# Reading the interface between a minibinder and a Halobacillus DUF1499 protein

The starting design is a 94-residue helical minibinder that lies across a loop-rich surface of a DUF1499 domain-containing protein from Halobacillus. All structures and binding effects described here are computed, not measured.

Target sequence, possibly one domain of the full protein: MAKEWLGVRNGELAPCPNSPNCISTQAQRPPQKMESLPFFHDKDGAKNVILNIIGAEKGTEIQSQHEDYLHVVFTSKFLKFKDDVEFYFDQLEERVHFRSASRVGCIDFGVNRKRMERISKEYLDQMKGASS

Starting binder: MSFEEFLDEALRRLEEGGGKLIEYLSIAKNLDGYLDEEMEKLKDDPKKLAVIEEQMEKLAEFVEKVRKTGSEDMKEELRAFLLDVFNEVKKAVQ

Computed backbone of the complex, before any changes:
Amino acid sequence: MAKEWLGVRNGELAPCPNSPNCISTQAQRPPQKMESLPFFHDKDGAKNVILNIIGAEKGTEIQSQHEDYLHVVFTSKFLKFKDDVEFYFDQLEERVHFRSASRVGCIDFGVNRKRMERISKEYLDQMKGASS
Amino acid sequence: MSFEEFLDEALRRLEEGGGKLIEYLSIAKNLDGYLDEEMEKLKDDPKKLAVIEEQMEKLAEFVEKVRKTGSEDMKEELRAFLLDVFNEVKKAVQ
Repeated sequence: MAKEWLGVRNGELAPCPNSPNCISTQAQRPPQKMESLPFFHDKDGAKNVILNIIGAEKGTEIQSQHEDYLHVVFTSKFLKFKDDVEFYFDQLEERVHFRSASRVGCIDFGVNRKRMERISKEYLDQMKGASS
Repeated sequence: MSFEEFLDEALRRLEEGGGKLIEYLSIAKNLDGYLDEEMEKLKDDPKKLAVIEEQMEKLAEFVEKVRKTGSEDMKEELRAFLLDVFNEVKKAVQ
């Protein structure tokens, strides 16, 4: 049916499919929705903090990088399942949007949400350190 | 959900049976995803880490076999294997 795509179209990341294994700041429904993140000073600052967090994570590989977009593949340690994590740095609203989606799976135990909660917390913690 | 809640819910589903192969693969995937943080908590306990690593390496070999064949016959074998893995991991983290 619907073909999943990656990237940004008209200021939006791809919608989450009707599947519990996808999280997005731009999703319409609560099980899939998360809060976007504010910029850290400007777009480049926000992107650099995200890149630093990703660089410290194990099992990550940057697949695409553009001025306002980042696509990272997370590969699980033992079973080598791959998840697509995307960031869109929306200059107009000054928000970091993100999407985390499993390539395989149909049951939601919260792994995508847990990942993005961890990344969001670390991002916000670094903002606090910079403002002090 | 907490790791303990995840283990209990996954075990409940595995014990109940009647699932599809993709559901069991999803359970396996989520275990791998939760273990990053849980194994970091155990970094000073090499015996527990070794148990978890051994179980996950065996599971990885089996999951790769499932990926290659995809046979419905493997559904019950994967379920049984996951039950053993989850029980051993639950014991190891307690």

Binder helix 2 runs through the middle of the site. Its Ser26, Asp32 and Tyr34 hydrogen bond to the target's backbone, while its Lys29 and Glu37 form salt bridges with target Asp83 and Lys114. On one side, helix 1 rests against target Phe109. On the other, helix 3 covers a hydrophobic patch made of target Phe78, Leu79 and Phe81.

Every substitution is in the binder. Each mutant is built from and compared with the reference, meaning the best design so far.

## Lys29Val/Asp32Phe

Predicted binding is much weaker with Lys29Val/Asp32Phe. In the reference, Lys29 engages target Asp83 and Ser102, and Asp32 hydrogen bonds to target Ser76 and the backbone of Phe78 and Leu79. Neither hydrophobic replacement can make such bonds, which plausibly explains the drop. The mutant has no reliable modelled position, though, so its contacts are unknown.

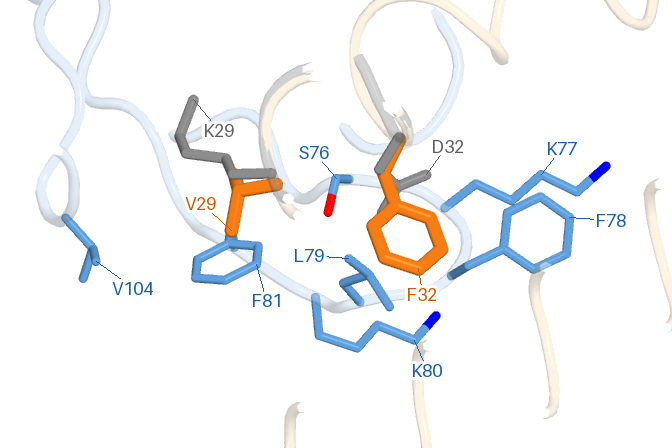
Lys29Val/Asp32Phe laid onto the reference pose, with old side chains in gray, new ones in orange and target residues, including Ser76, Phe78 and Phe81, in blue. Only one of the repeated predictions is pictured each time, with dashes for its possible hydrogen bonds; the text goes by what most predictions agree on, which may be fewer bonds.

## Ser26Gln/Asp32Gly

Ser26Gln/Asp32Gly scores far below the reference and cannot be placed on the target with confidence. The short Ser26 normally bonds to the backbone of target Cys106 and Ile107, a spacing that glutamine may be too long for. Glycine removes the carboxylate at binder position 32 altogether. Either change could be responsible.

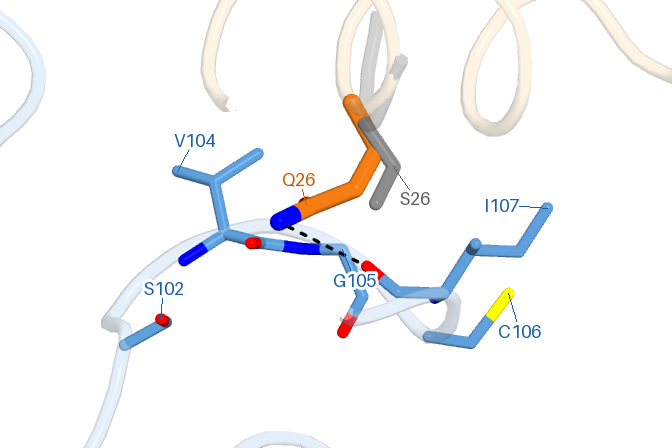
Ser26Gln beside target Gly105, Cys106 and Ile107.

## Asp32Phe/Tyr34Phe

With Asp32Phe/Tyr34Phe, predicted binding is far weaker, and again no trustworthy pose emerges. Phe34 keeps the ring but lacks the hydroxyl that bonds to the backbone of target Phe109. All three mutants so far remove binder Asp32, which suggests that its carboxylate anchors the complex, although none changes it alone.

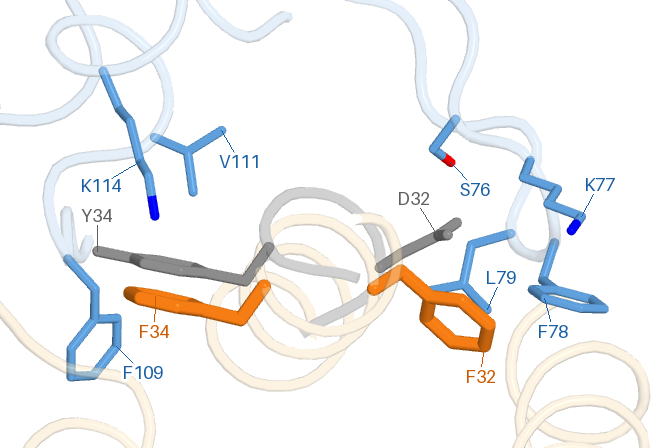
Asp32Phe/Tyr34Phe with target Ser76, Phe78, Leu79, Phe109 and Lys114.

## Asn30Tyr/Glu53Ile

The Asn30Tyr/Glu53Ile mutant scores far below the reference. Tyr30 keeps asparagine's contacts with target Phe109 and Val111 and gains a hydrogen bond to the target's Ile107 backbone, but binder Ser26 loses its own bond to that residue. The large ring may be competing with its neighbor. Ile53 still touches target Phe78, though losing the charge could carry a separate cost.

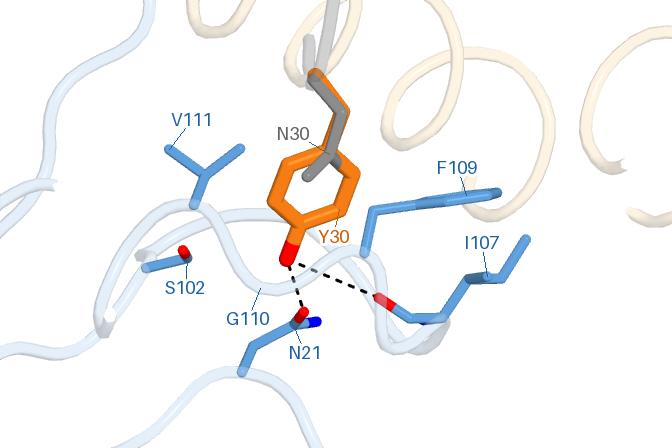
Asn30Tyr among target Ile107, Phe109 and Val111.

## Phe6Tyr/Ile22Val/Met56Glu/Arg67Pro

Phe6Tyr/Ile22Val/Met56Glu/Arg67Pro makes predicted binding much weaker. Tyr6 stays on target Phe109, and Val22 shifts from target Cys106 to Gly105. The helix 3 changes look more damaging. Glu56 brings a charge to the hydrophobic patch and loses target Leu79. Pro67 gives up arginine's bond to the Leu79 backbone and its contact with target Phe81, and proline may also distort the helix.

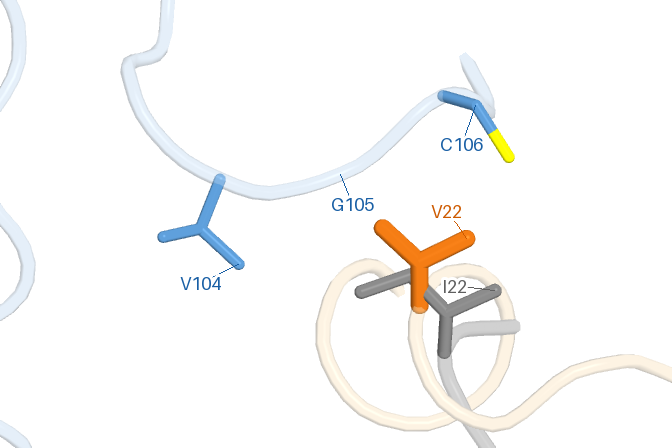
Ile22Val next to target Val104, Gly105 and Cys106.

## Asn30Gln/Asp32Glu

Asn30Gln/Asp32Glu lengthens two side chains by one carbon each, and scores far below the reference. Glu32 preserves aspartate's hydrogen bonds and adds one to the backbone of target Lys77. Gln30 leaves target Phe109 and Val111 for Ile107 and Asp108, while binder Glu9 and Glu23 lose their packing. Position 30 is the likelier culprit, since both larger residues tried there reach Ile107 as other contacts disappear.

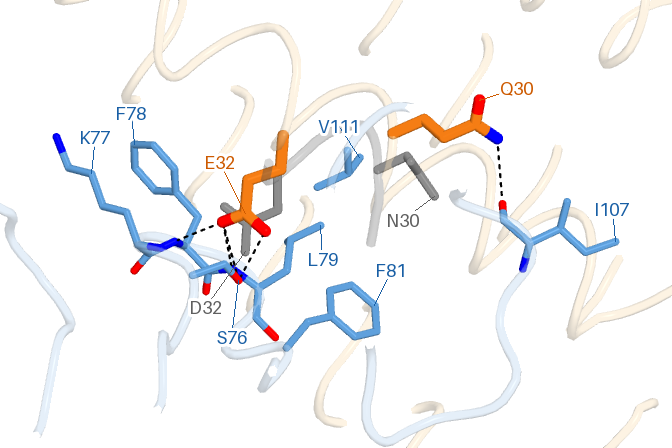
Asn30Gln/Asp32Glu with target Ser76, Lys77, Phe78, Ile107 and Val111.

## Phe6Asp/Leu25Phe

For Phe6Asp/Leu25Phe, predicted binding is much weaker. Asp6 trades packing on target Phe109 for a salt bridge with target Lys114, and Phe25 settles against target Phe81. Meanwhile binder Ile22, Ile27 and Tyr34 each lose some packing. An ion pair may be poor compensation for the aromatic contact at position 6.

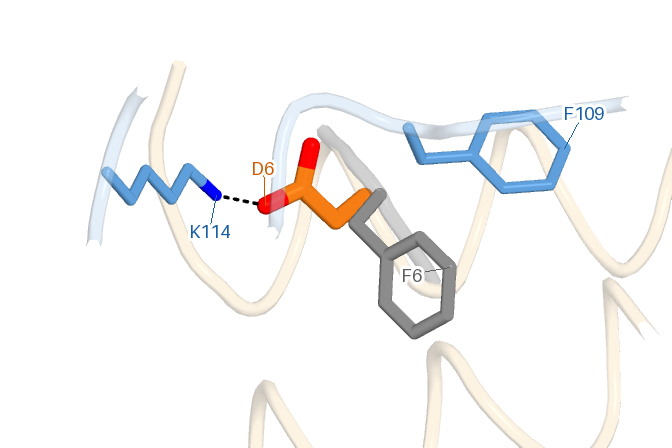
Phe6Asp with target Phe109 and Lys114.

## Ile27Val/Tyr34Asp/Ala60Leu/Val63Phe

Ile27Val/Tyr34Asp/Ala60Leu/Val63Phe scores far below the reference, with no dependable pose to inspect. It shrinks two side chains that rest on target Phe109 and enlarges two that face the target's hydrophobic patch. Lost packing on one side and crowding on the other are both possible.

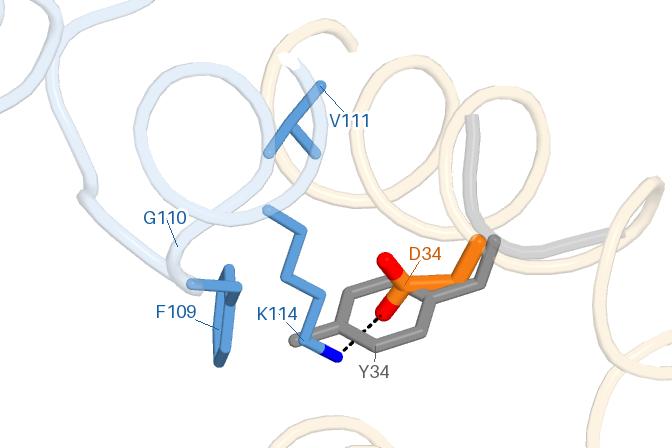
Tyr34Asp near target Phe109, Val111 and Lys114.

## Asn30Ala/Glu37Arg

Predicted binding is stronger with Asn30Ala/Glu37Arg, which becomes the reference. Ala30 still touches target Phe109, consistent with a spot that suits a small residue. Arg37 gives up the salt bridge to target Lys114 and lies against target Arg118, despite their like charges. Binder Ile22, Glu23 and Ser26 also shed some packing, so the contacts do not readily explain the gain, and neither substitution can be credited alone.

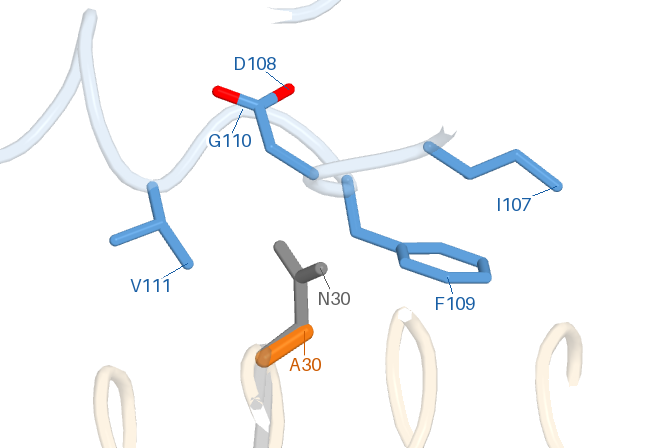
Asn30Ala facing the target stretch from Ile107 to Val111.

## Tyr34Gln/Met56Val

Tyr34Gln/Met56Val scores far below the new reference. Tyrosine bonds to the backbone of target Phe109 and packs against Phe109, Val111 and Lys114, whereas Gln34 only grazes Lys114. Val56 stays on target Phe78. The missing tyrosine seems the main cost, and new contacts from binder Leu35 and Asp36 do not rescue the mutant.

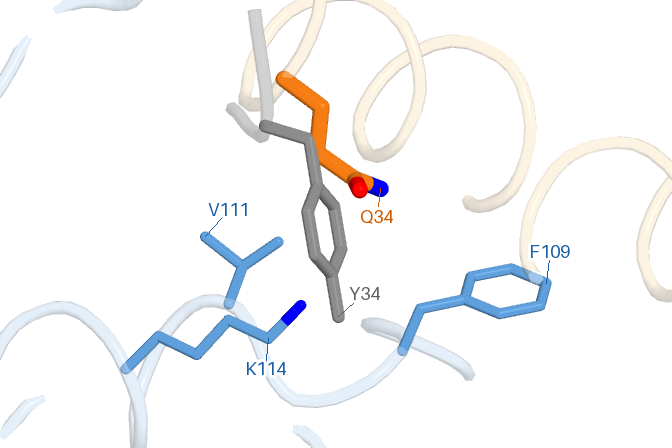
Tyr34Gln alongside target Phe109, Val111 and Lys114.

## Gly33Ala/Lys75Ala

Gly33Ala/Lys75Ala scores above the reference, and both substitutions are carried forward. Glycine hardly reaches target Val111, but alanine's methyl group packs against it. Alanine also favors a helix more than glycine does, so there are two plausible benefits. Binder position 75, in helix 4, has no lasting target contact before or after, though an indirect contribution remains possible.

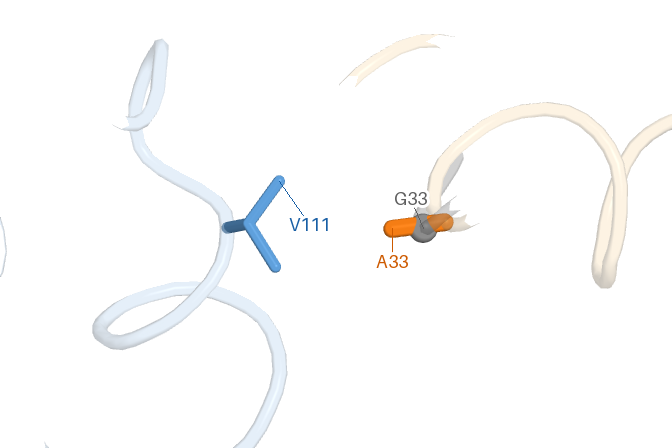
Gly33Ala beside target Val111.

## Phe6Glu/Leu25Lys

With Phe6Glu/Leu25Lys, predicted binding is much weaker. Glu6 keeps contact with target Phe109 and pairs with target Lys114, while Lys25, like leucine, just brushes target Phe81. Binder Tyr34, however, loses its backbone hydrogen bond and its packing on target Val111. Both acids tried at position 6 engage Lys114 as Tyr34 loses contacts, hinting that this salt bridge disturbs a more useful arrangement.

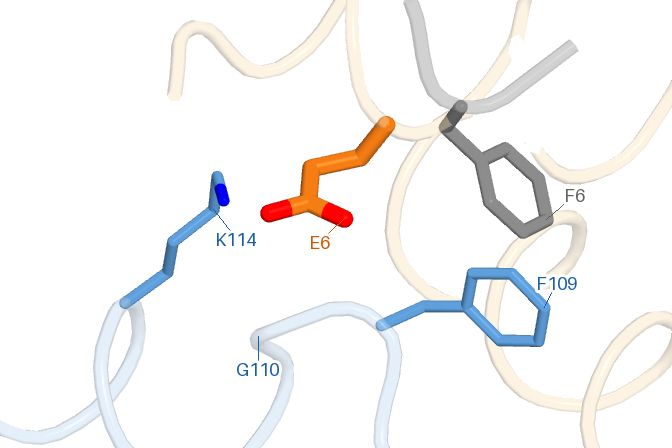
Phe6Glu near target Phe109, Gly110 and Lys114.

## Ala28Met/Val63Tyr

Ala28Met/Val63Tyr scores about level with the reference and is not kept. Met28 reaches target Leu79 and Phe81, where alanine makes little contact. In exchange, Tyr63 retains Phe81 but loses Leu79, and binder Arg67 no longer bonds to the Leu79 backbone. The gains and losses may simply cancel.

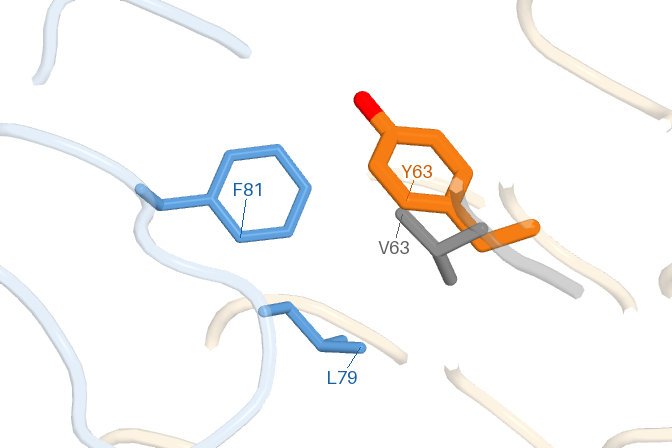
Val63Tyr with target Leu79 and Phe81.

## Asp32Glu/Arg37Glu/Leu42Phe/Gly70Lys

Predicted binding is essentially unchanged by Asp32Glu/Arg37Glu/Leu42Phe/Gly70Lys, so the reference stays. Glu32 maintains the hydrogen bonds around target Ser76 to Leu79, Glu37 restores the salt bridge to target Lys114, and Phe42 and Lys70 make no persistent target contact.

Unless opposing effects are hidden here, position 32 accepts either acid and Arg37 is dispensable. That points, indirectly, to position 30 in the earlier Asn30Gln/Asp32Glu and Asn30Ala/Glu37Arg results.

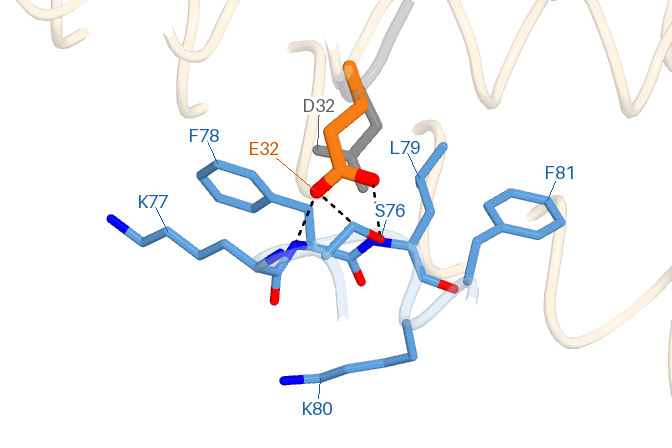
Asp32Glu against the target segment from Ser76 to Phe81.

## Tyr34Val/Val63Thr

The Tyr34Val/Val63Thr mutant scores below the reference. Val34 cannot hydrogen bond to target Phe109 as tyrosine does, and it scarcely reaches target Val111. Thr63 is more polar than valine and keeps only a glancing contact with target Leu79, losing Phe81. Both substitutions thin the interface, so both may contribute.

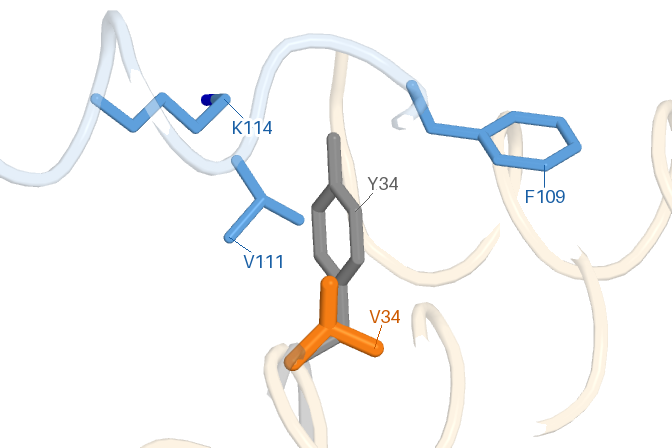
Tyr34Val near target Phe109, Val111 and Lys114.

## Leu25Phe/Met56Phe

Leu25Phe/Met56Phe gives weaker predicted binding. This time Phe25 only skims target Phe81, as leucine does. Phe56 holds target Phe78 but loses Leu79, and binder Glu53 and Val63 lose contacts with the same patch. A rigid ring may fit there less easily than flexible methionine.

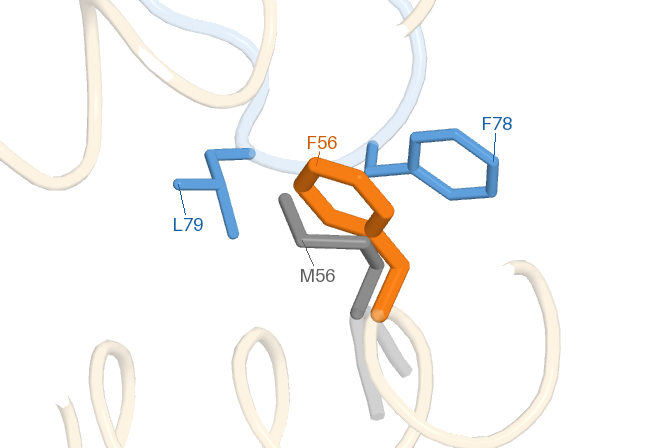
Met56Phe next to target Phe78 and Leu79.

## Glu9Asp/Tyr34Asp

Glu9Asp/Tyr34Asp scores far below the reference. The shorter Asp9 nearly loses target Phe109. Asp34 forms a salt bridge with target Lys114 but sacrifices tyrosine's backbone bond and ring packing. As at binder position 6, pairing with that lysine appears not to make up for an aromatic side chain.

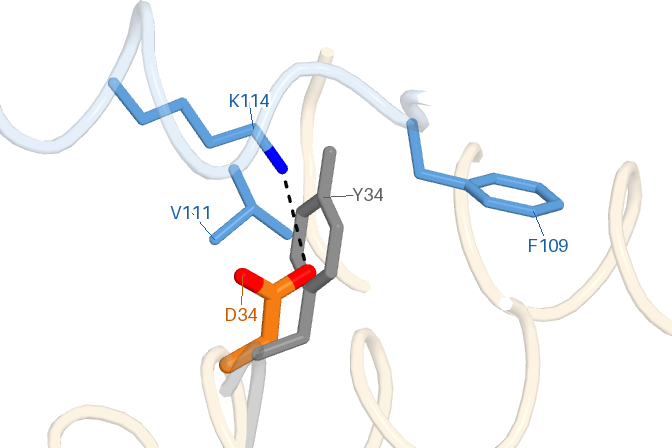
Tyr34Asp with target Phe109, Val111 and Lys114.

## Glu16Lys/Lys29Tyr/Glu53Gln/Lys68Gly

With Glu16Lys/Lys29Tyr/Glu53Gln/Lys68Gly, predicted binding is stronger, and all four substitutions enter the reference. Tyr29 replaces the salt bridge to target Asp83 with a hydrogen bond and keeps the bond to target Ser102. Its packing also extends from target Phe81 to Asp108 and Val111.

Gln53 stays on target Phe78, while Lys16 and Gly68 have no stable target contact. Tyr29 is thus the likeliest source of the gain, adding contact surface while satisfying the same polar partners, but it is not tested alone.

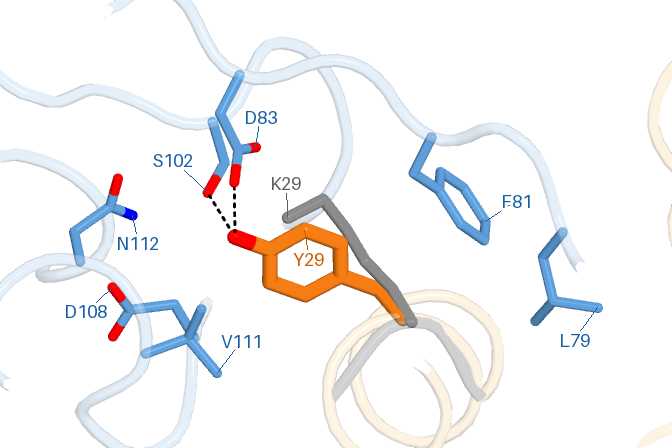
Lys29Tyr among target Phe81, Asp83, Ser102, Asp108 and Val111.

## Ile27Ser/Ala28Phe

Ile27Ser/Ala28Phe scores below this reference. Ser27 retains little of isoleucine's contact with target Phe109. Phe28 reaches target Leu79, but binder Asp32 and Leu59 stop packing there, and binder Arg67 loses target Phe81. The added bulk seems to displace existing contacts, as may also happen in the neutral Ala28Met/Val63Tyr mutant.

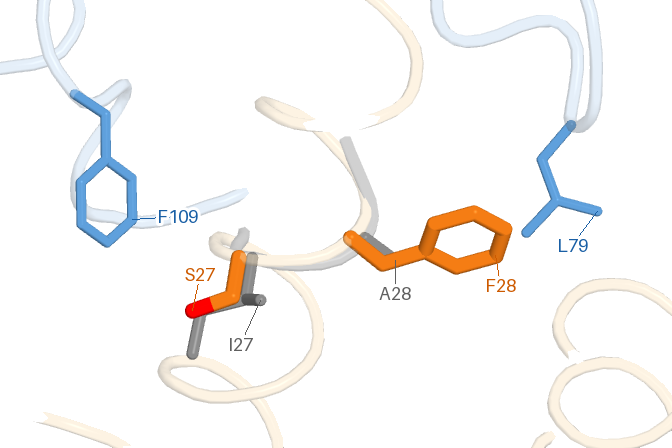
Ile27Ser/Ala28Phe with target Leu79 and Phe109.

## The resulting design

The best design overall carries Glu16Lys/Lys29Tyr/Asn30Ala/Gly33Ala/Glu37Arg/Glu53Gln/Lys68Gly/Lys75Ala. Its predicted binding is much stronger than that of the starting design, and its interface is modelled with confidence. In this complex, binder Arg37 also forms a salt bridge with target Glu57, which may offset its closeness to target Arg118.

Final binder: MSFEEFLDEALRRLEKGGGKLIEYLSIAYALDAYLDREMEKLKDDPKKLAVIQEQMEKLAEFVEKVRGTGSEDMAEELRAFLLDVFNEVKKAVQ

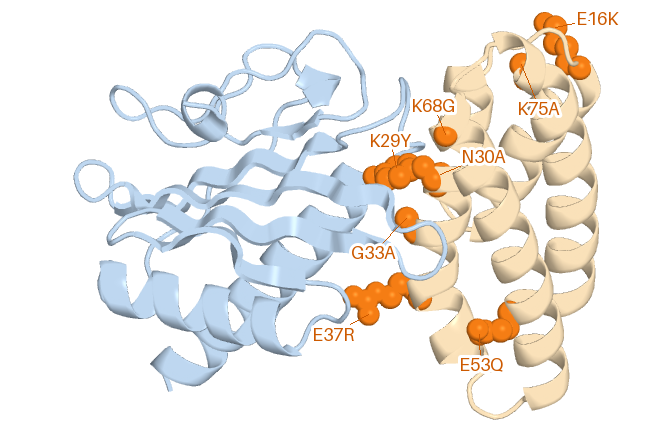
The whole final complex, with the target in pale blue, the binder in pale orange and side chains that differ from the start as orange spheres.

## What this target wants from a binder

The predictions favor a central helix that combines hydrogen bonding with close packing. Because every mutant carries several substitutions, the preferences at individual positions are inferences.

Binder positions 29, 32 and 34 appear to carry the interface. Position 32 needs a carboxylate for target Ser76 and the adjoining loop backbone, with aspartate retained and glutamate apparently tolerated. Position 34 favors tyrosine, whose hydroxyl reaches the target's Phe109 backbone while its ring covers Val111 and Lys114. Every mutant that replaces it scores lower. Tyrosine also suits position 29, where it bonds to target Asp83 and Ser102. Between these anchors, alanine is favored at positions 30 and 33, and nearby Ser26 is worth keeping for its bond to the target's Cys106 backbone.

On the flanks, the predictions favor binder Phe6 and Ile27 against target Phe109. They also favor moderately sized hydrophobic residues at binder positions 56, 59 and 63 over target Phe78 and Leu79, with binder Arg67 at the edge of that patch.

The changes to avoid are enlarging position 30, putting proline or a patch-facing acid in place of Arg67 or Met56, and exchanging an aromatic residue for a salt bridge to target Lys114. Extra bulk at binder positions 25, 28, 56 or 63 brings no predicted gain in the combinations tried, so weigh any new contact there against the ones it displaces.